# Design review: a minibinder against a TonB C-terminal domain-containing protein

The target, a TonB C-terminal domain-containing protein from Gemmatimonadaceae: MHTSSDRRFRRLSTAAAAVAFALCAAPRLVAAQEAVYGGEDLTSPPKLVSAAAAARLVARSFPEEMRKAGTGGTVQLQFVIGKDGKVEPSSIEVVQAPAPALGDAAKTVAEKMQFVPGKKDGSAVRARVQLPIVYKP

The starting binder, 77 residues long: MSDYLPFMLEASFKPEDDDEPSEEEVESTLEELEAIARAKAKKAAPDAKLVESMASPSYYDEETDEYTVVYYFRFRR

Modelled complex:
Amino acid sequence: MHTSSDRRFRRLSTAAAAVAFALCAAPRLVAAQEAVYGGEDLTSPPKLVSAAAAARLVARSFPEEMRKAGTGGTVQLQFVIGKDGKVEPSSIEVVQAPAPALGDAAKTVAEKMQFVPGKKDGSAVRARVQLPIVYKP
Amino acid sequence: MSDYLPFMLEASFKPEDDDEPSEEEVESTLEELEAIARAKAKKAAPDAKLVESMASPSYYDEETDEYTVVYYFRFRR
């Protein structure tokens, strides 16, 4: 019996390496503006004005080829919600995505979402949040 | 920066007649699920503090004929 016939095929080694790669978040400081608050500092967290409206935006953003292929998953976004309850477009970051196309789709949704703004001591403030967007084929 | 403990919980709403769940239904469910998330967080990290709680966009599930809302909670350890 020979050992030669069995194992020639380890073609999957590259997948593991690619996953560890997208981790480098460059910490970058931007010129000062009004403070951005995290959830621990808020007396009232931001919330979606209409979950149903947001769900429709998500459904329409689902790339058709991926939906038909049964390829979905959860995109984790991070962004700043302004004092007017609108998402600040330049703040939108994809923390994690199952595929680049789903990350891109989720960013287009975030740009259109509307929130009740976060509050600190009764005043509306800029708030940074993370939000998962689920793409279910 | 601190470690975070995320929890995602779901609630399903049967559409009756022509309506999605009201904002009041979504909000009251958020409060119920927050209590569950706090219990889970306390078990994992007794000093964890809630830093985010929100209803995320959701989807209509054709198999169950239900509107599913995802609830996201994040705690800082």
């Amino acid at each position: 019996m020979h050992t030669s016939s069995d194992r020639r095929f380890r073609r999957l080694s590259t997948a593991a390496a690619a996953v560890a790669f997208a981790l480098c978040a460059a910490p970058r400081l931007v010129a000062a503006q009004e403070a951005v608050y995290g959830g621990e500092d808020l007396t009232s967290p931001p919330k979606l004005v209409s979950a149903a409206a947001a769900a429709r935006l998500v459904a329409r953003s689902f790339p058709e080829e991926m939906r038909k292929a049964g390829t979905g998953g959860t995109v984790q976004l991070q962004f700043v919600i302004g004092k007017d309850g609108k998402v600040e477009p330049s703040s939108i970051e994809v923390v994690q995505a199952p595929a680049p196309a789903l990350g891109d789709a989720a960013k287009t949704v975030a740009e259109k979402m509307q929130f009740v703004p976060g509050k600190k001591d009764g005043s509306a403030v800029r708030a940074r949040v993370q939000l998962p967007i689920v793409y279910k084929p | 920066m601190s470690d975070y403990l995320p929890f995602m919980l779901e609630a399903s709403f049967k559409p009756e007649d022509d309506d999605e769940p009201s904002e009041e239904e979504v909000e009251s469910t958020l409060e119920e699920l927050e209590a569950i998330a706090r219990a889970k967080a306390k078990k994992a990290a007794p000093d964890a503090k809630l830093v985010e709680s929100m209803a995320s966009p959701s989807y209509y599930d054709e198999e169950t004929d239900e509107y599913t809302v995802v609830y996201y909670f994040r705690f800082r350890r």

The site centres on a target strand that includes Val129, Gln130, Leu131, Pro132 and Val134, with Ala54 and Val58 on a nearby helix. The binder meets this largely nonpolar surface with its own strands and a loop. Binder Glu27, Asp61 and Arg76 form salt bridges with target Lys47, Lys136 and Glu40, respectively.

All structures and shifts in binding described here are computed, and none has been confirmed by measurement.

## The charged contacts at Lys47 and Glu40

Round 1. Bottom line on p.Glu27Ala/p.Lys49Arg/p.Arg74Tyr: much poorer predicted binding. In the starting binder, helix residue Glu27 pairs with target Lys47, while strand residues Lys49 and Arg74 graze target Glu40 and rest on target Gln130, respectively. The variant cannot be placed reliably, so its contacts are unknown and no single change can be blamed.

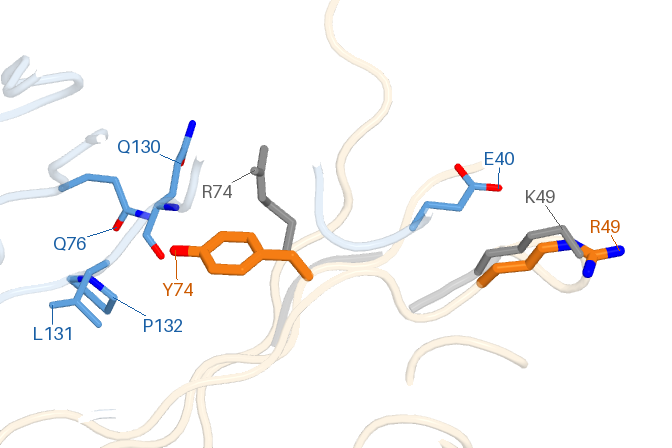
p.Arg74Tyr and p.Lys49Arg overlaid on the earlier pose near target Glu40, Gln130 and Pro132, with old side chains gray, new ones orange and target residues blue. In every panel, a dashed line is a polar contact in that particular model; the text follows the consensus of the predictions, so the two can differ.

Round 2. Engineered into the current lead, still the starting binder, p.Glu27Asp is predicted to leave binding about the same. The shorter acid still reaches target Lys47 in a shifted pose, and binder Val70 picks up target Val134. The change is not kept.

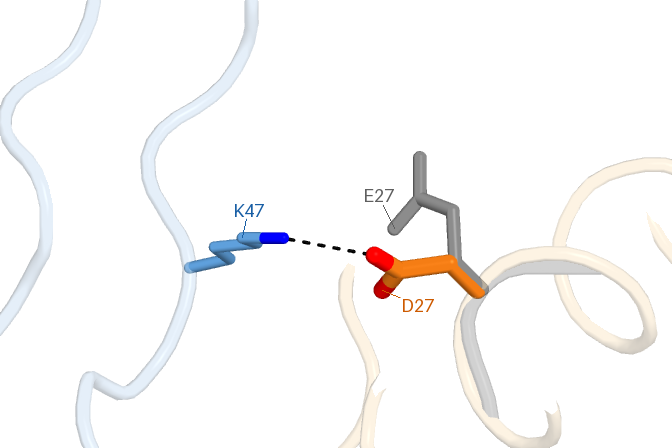
p.Glu27Asp beside target Lys47, with the old binder overlaid on the new pose.

Round 3. The p.Glu27Lys variant's predicted grip is about as tight as before. Reversing the charge removes the bridge to target Lys47 and leaves this position without a stable partner. The pose moves, and binder Met54 gains target Pro46. The bridge appears dispensable, perhaps because water competes well for exposed charges. The lead stands.

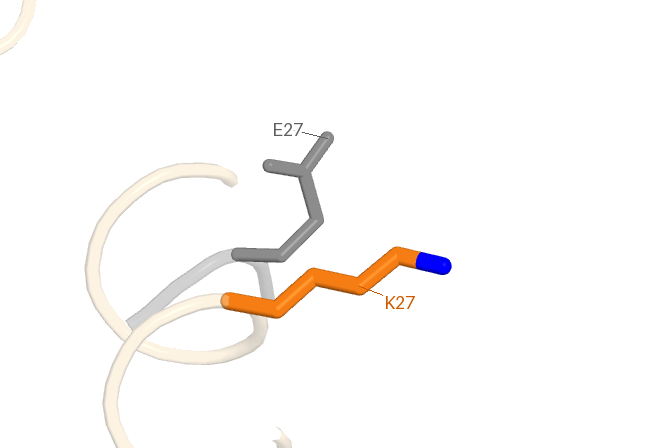
p.Glu27Lys with the old binder overlaid on the new pose and no target residue near enough to draw.

Round 4. If you make p.Ser56Arg/p.Arg76Lys, predicted binding falls sharply. In the lead, loop residue Ser56 sits against target Pro132, and strand residue Arg76 pairs with target Glu40. The variant has no dependable pose. Arginine may crowd a spot that fits serine, or lysine may pair less well with the acid, but the effects cannot be separated. Both changes are dropped.

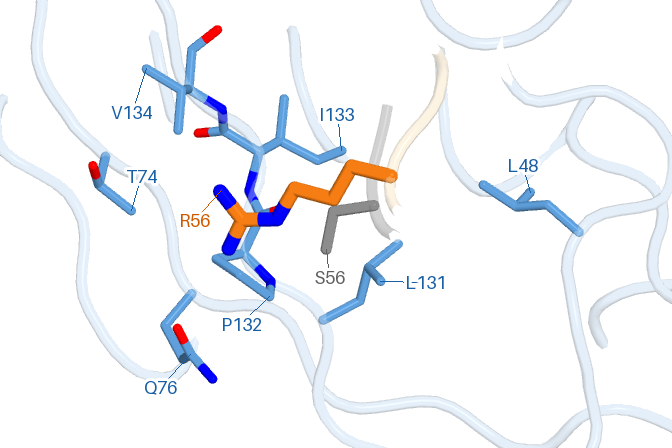
p.Ser56Arg overlaid on the earlier pose near target Leu131, Pro132 and Val134.

## Around the strand at Gln130

Round 5. For p.Asp3Glu/p.Pro6Glu, the predicted effect on binding is favorable. Binder loop position 3 stays off the target with either acid. In the first strand, Pro6 has no stable contact, whereas Glu6 brushes target Gln130. Binder Val70 also gains target Val134. Replacing proline restores a backbone NH and may steady the strand, though neither change is tested alone. This variant becomes the current lead.

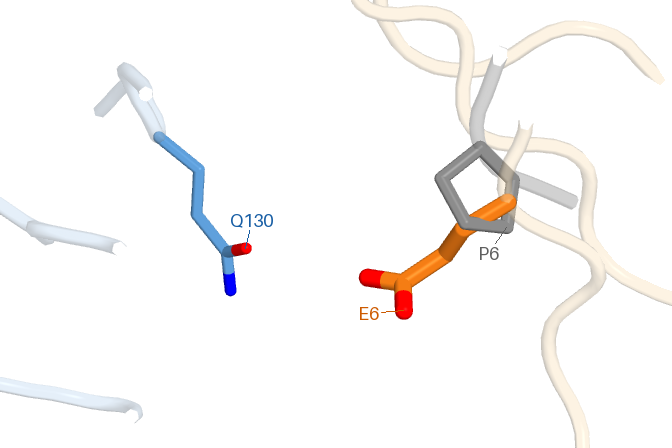
p.Pro6Glu beside target Gln130.

Round 6. Bottom line on p.Met8Thr/p.Arg74Gly: far poorer predicted binding. Both binder strand residues touch only lightly in the current lead, Met8 at target Gln76 and Pro132, and Arg74 at target Gln130. The variant gives no trustworthy pose and is discarded. Such faint contacts hardly explain the loss, although glycine, a poor strand former, could weaken the binder's sheet.

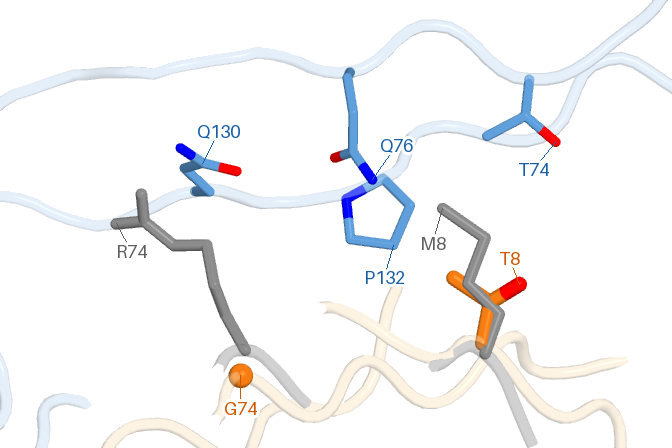
p.Met8Thr and p.Arg74Gly near target Thr74, Gln76, Gln130 and Pro132.

Round 7. Engineered into the current lead, p.Ile36Phe/p.Met54Leu/p.Ser58Gln greatly loosens predicted binding. Beforehand, binder strand residue Met54 lies against target Phe115 and Leu131, loop residue Ser58 skims target Ala51, Ala52 and Ala55, and helix residue Ile36 is off the interface. No reliable pose emerges afterward. Branched leucine may fit where methionine does less well, but either larger side chain could also be responsible. None is kept.

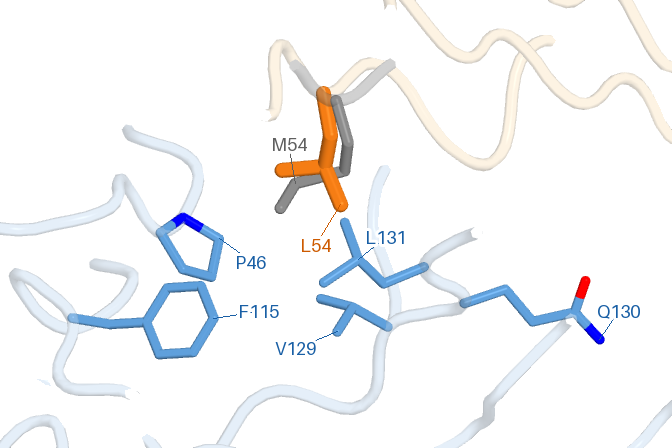
p.Met54Leu near target Pro46, Phe115, Val129 and Leu131.

Round 8. The p.Glu27Thr variant's modelled grip is neither clearly tighter nor looser. Binder Glu27 only grazes target Lys47 in this lead, and threonine does likewise, while binder Pro57 loses target Ile133. Acidic, basic and neutral residues have all been tolerated here, suggesting that this position contributes little. Glu27 stays.

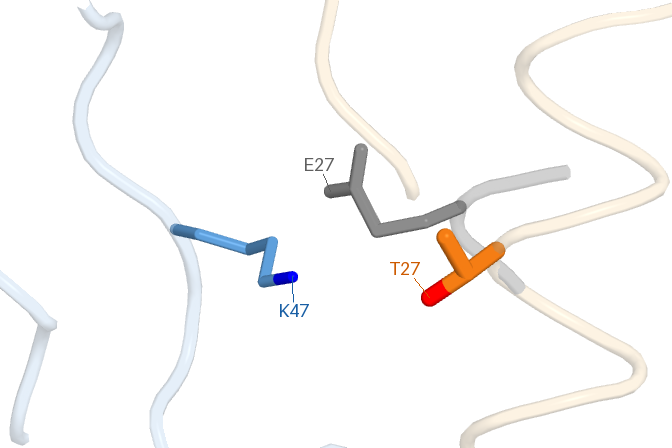
p.Glu27Thr beside target Lys47.

Round 9. If you make p.Tyr59Phe/p.Tyr72Trp, predicted binding stays roughly level. On the binder's sheet, Phe59 keeps the tyrosine's packing against target Val134 and Lys136. Trp72 still covers target Gln130 and Pro132 but lacks the tyrosine's hydrogen bond to Gln130. As the pose shifts, binder Met54 gains target Val129, while binder Glu20, Glu52 and Pro57 lose target Ala52, Val129 and Ile133, respectively. The rings seem to matter more than the hydroxyls. The lead keeps both tyrosines.

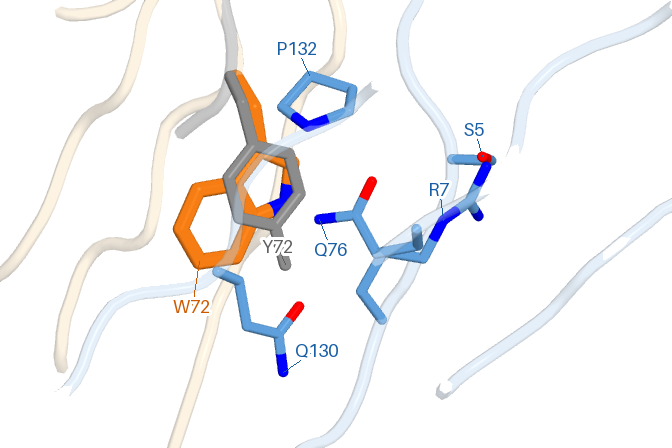
p.Tyr72Trp near target Gln76, Gln130 and Pro132.

Round 10. For p.Glu52Asp, the predicted effect is favorable. Binder strand residue Glu52 packs against target Val129 and Gln130 and hydrogen bonds to the Gln130 backbone. Aspartate retains both interactions with Gln130 but gives up Val129, and in the shifted pose binder Pro57 leaves target Leu48 and Ile133. These losses do not explain a gain; possibly the shorter side chain has less freedom to surrender on binding. The change enters the current lead.

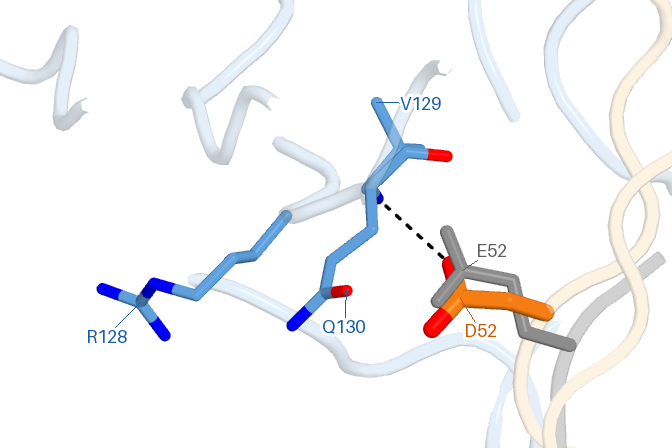
p.Glu52Asp beside target Arg128, Val129 and Gln130.

## The Pro132 to Lys136 stretch and the supporting scaffold

Round 11. Bottom line on p.Ala48Trp/p.Tyr59Asn: much poorer predicted binding. Binder loop residue Ala48 has no lasting target contact, whereas Tyr59 lies across target Val134 and Lys136. The variant cannot be positioned with confidence and is set aside. Losing the ring is a plausible cause, but a bulky tryptophan could also disturb the loop.

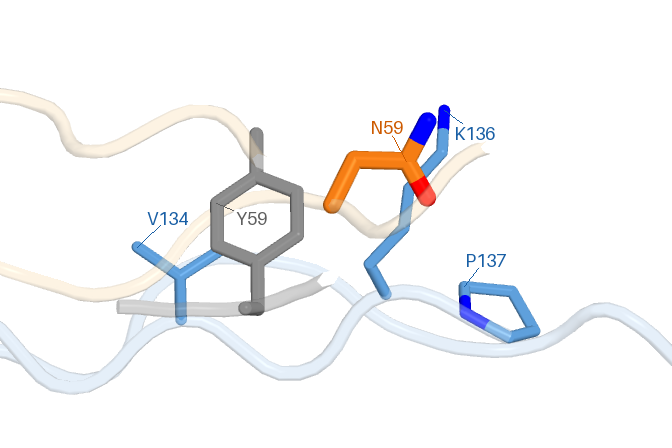
p.Tyr59Asn overlaid on the earlier pose near target Val134, Lys136 and Pro137.

Round 12. Engineered into the current lead, p.Leu5Ile/p.Leu30Gln/p.Ala44Leu tightens predicted binding. Position 5 is in the binder's first strand and positions 30 and 44 are in its helix. None holds a steady target contact before or after, though the pose shifts. The contacts offer no explanation, so the benefit may come indirectly through the fold. All three are carried forward together.

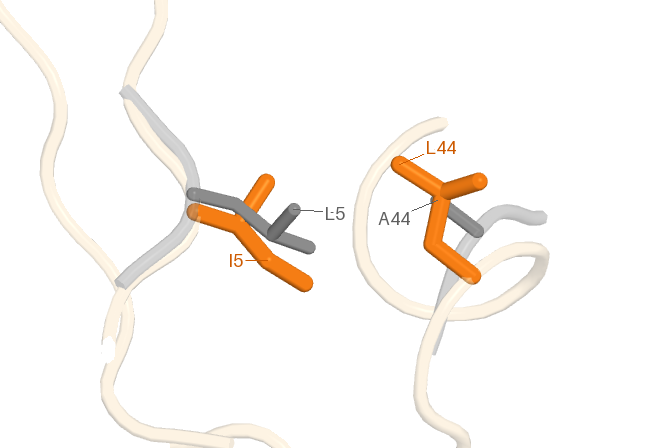
p.Leu5Ile and p.Ala44Leu, with no target residue near enough to draw.

Round 13. The p.Asp52Gln/p.Ser56Ala/p.Glu63Asp variant's predicted grip is looser. Binder Gln52 keeps the bond to the target Gln130 backbone and regains Val129, Ala56 adds target Leu131 to Pro132, and loop position 63 stays clear. In the altered pose, binder Met8 gains target Pro132, and Pro57 recovers target Leu48 and Ile133. However, binder Glu23 loses its hydrogen bond to the target Ala51 backbone, and Val70 leaves target Val134. The result fits a preference for a short residue at 52 without isolating it, and shows that added packing need not help. The lead is unchanged.

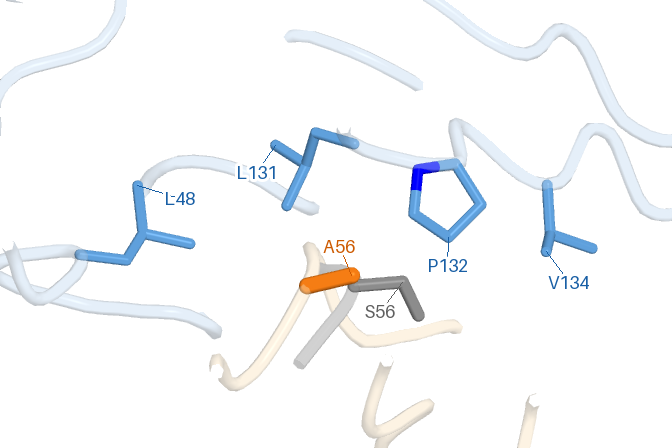
p.Ser56Ala near target Leu48, Leu131, Pro132 and Val134.

Round 14. If you make p.Tyr59Asn alone, predicted binding goes down. The binder's tyrosine covers target Val134 and Lys136, but asparagine merely brushes target Ala55 and Lys136. The pose shifts, binder Asp61 loses its bridge to Lys136, and Met54 leaves target Leu131. A new bridge from binder Glu10 to Lys136 does not compensate, nor does packing of binder Met8 and Ser56 on target Pro132 and Leu131. The likely need is a broad ring over the valine and the lysine's hydrocarbon stem. Tyr59 stays; the steeper fall in round 11 suggests that Trp48 added a cost.

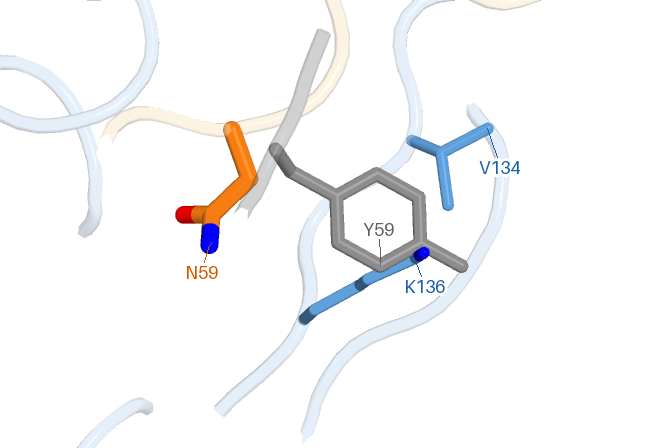
p.Tyr59Asn beside target Val134 and Lys136.

Round 15. For p.Tyr72Lys, the predicted effect is unfavorable. Binder Tyr72 packs against target Gln76, Gln130 and Pro132 and hydrogen bonds to Gln130. In a shifted pose, lysine bonds to both glutamines and still touches Gln76 and Pro132, but no longer packs against Gln130. Given the tolerance of tryptophan in round 9, a flat aromatic face probably matters more than extra hydrogen bonding. Tyr72 is retained.

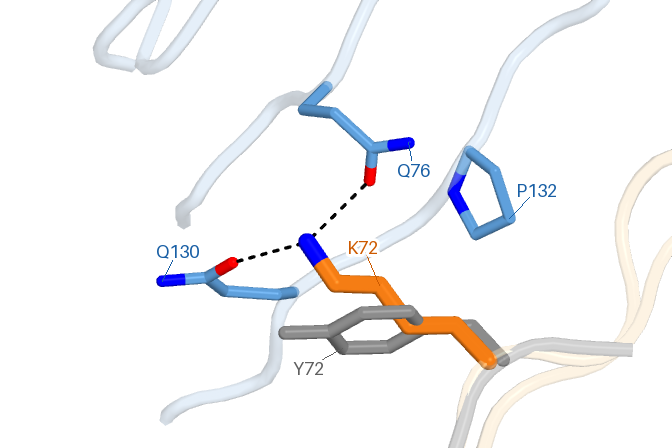
p.Tyr72Lys near target Gln76, Gln130 and Pro132.

## The binder's helix and the edge at Ala51

Round 16. Bottom line on p.Ile36Val: predicted binding is essentially unaffected. Neither residue at this binder helix position makes a stable target contact. The pose moves and binder Glu23 gains packing on target Ala51, with no evident benefit. The scaffold seems to tolerate the slightly smaller side chain, but the lead keeps Ile36.

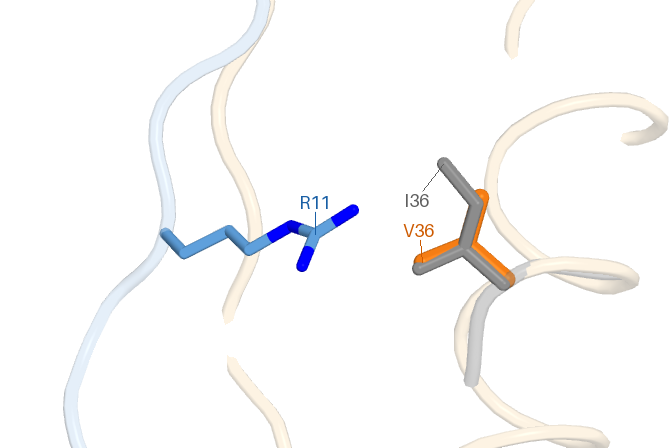
p.Ile36Val near target Arg11, with the old binder overlaid on the new pose.

Round 17. Engineered into the current lead, p.Glu23Phe/p.Tyr59Arg/p.Arg74Tyr severely loosens predicted binding. In the lead, binder helix residue Glu23 hydrogen bonds to the target Ala51 backbone, Tyr59 covers target Val134 and Lys136, and Arg74 rests on target Gln130. The variant yields no credible pose and is dropped. Phenylalanine's side chain cannot make that bond, and Arg59 could put positive charge beside Lys136, but no single cause is established.

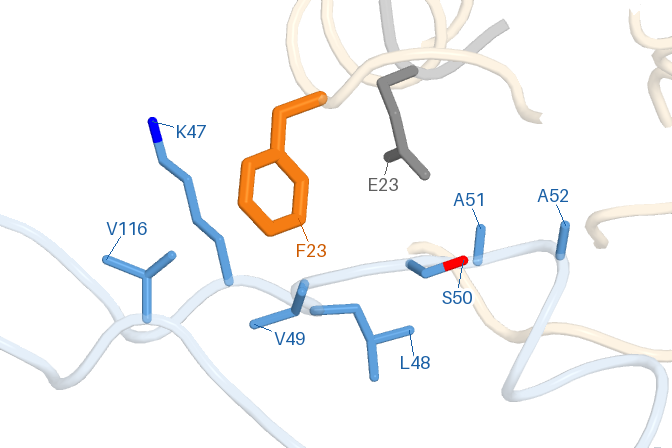
p.Glu23Phe near target Lys47, Ser50, Ala51 and Ala52.

## What the target favors

The best design overall comes from round 12 and carries p.Asp3Glu/p.Leu5Ile/p.Pro6Glu/p.Leu30Gln/p.Ala44Leu/p.Glu52Asp. It is predicted to bind far better than the start, with a confidently modelled interface.

Its sequence: MSEYIEFMLEASFKPEDDDEPSEEEVESTQEELEAIARAKAKKLAPDAKLVDSMASPSYYDEETDEYTVVYYFRFRR

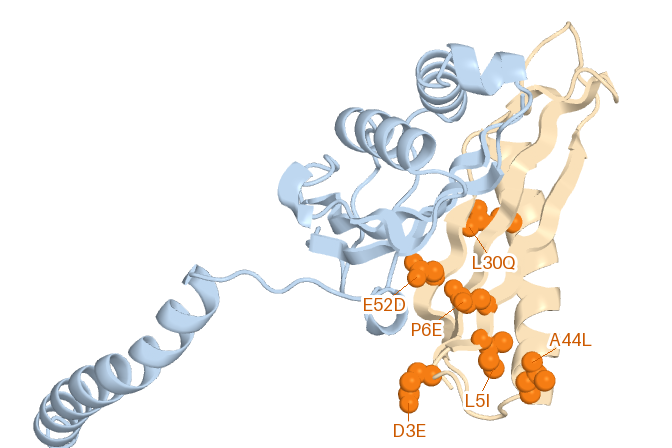
The whole final complex, with the target pale blue, the binder pale orange and side chains that differ from the start shown as orange spheres.

The predictions favor aromatic residues at binder position 59, over target Val134 and Lys136, and position 72, over target Gln76, Gln130 and Pro132. Tyrosine suits both, and phenylalanine and tryptophan, respectively, are tolerated as a pair. Asn59 and Lys72 are best avoided. Position 52 favors aspartate over glutamate beside the target Gln130 backbone.

Around these, binder Met54 rests on target Val129 and Leu131, Ser56 and Val70 meet target Pro132, and Pro57 lies against target Ala54, Ala55 and Val58. At the edges, binder Val51 and Glu23 bond to the backbone of target Gly39 and Ala51, while Asp61 and Arg76 pair with target Lys136 and Glu40. None of these is changed alone, so the modelled contacts argue for keeping them without showing each one's worth. Arg74 also deserves caution: every variant replacing it is predicted to bind far worse, though always with other changes present.

The predictions show little preference at binder position 27, despite its bridge to target Lys47. They favor keeping the aromatic packing and Asp52, together with the two groups of scaffold changes, which improve modelled binding while hardly touching the target themselves.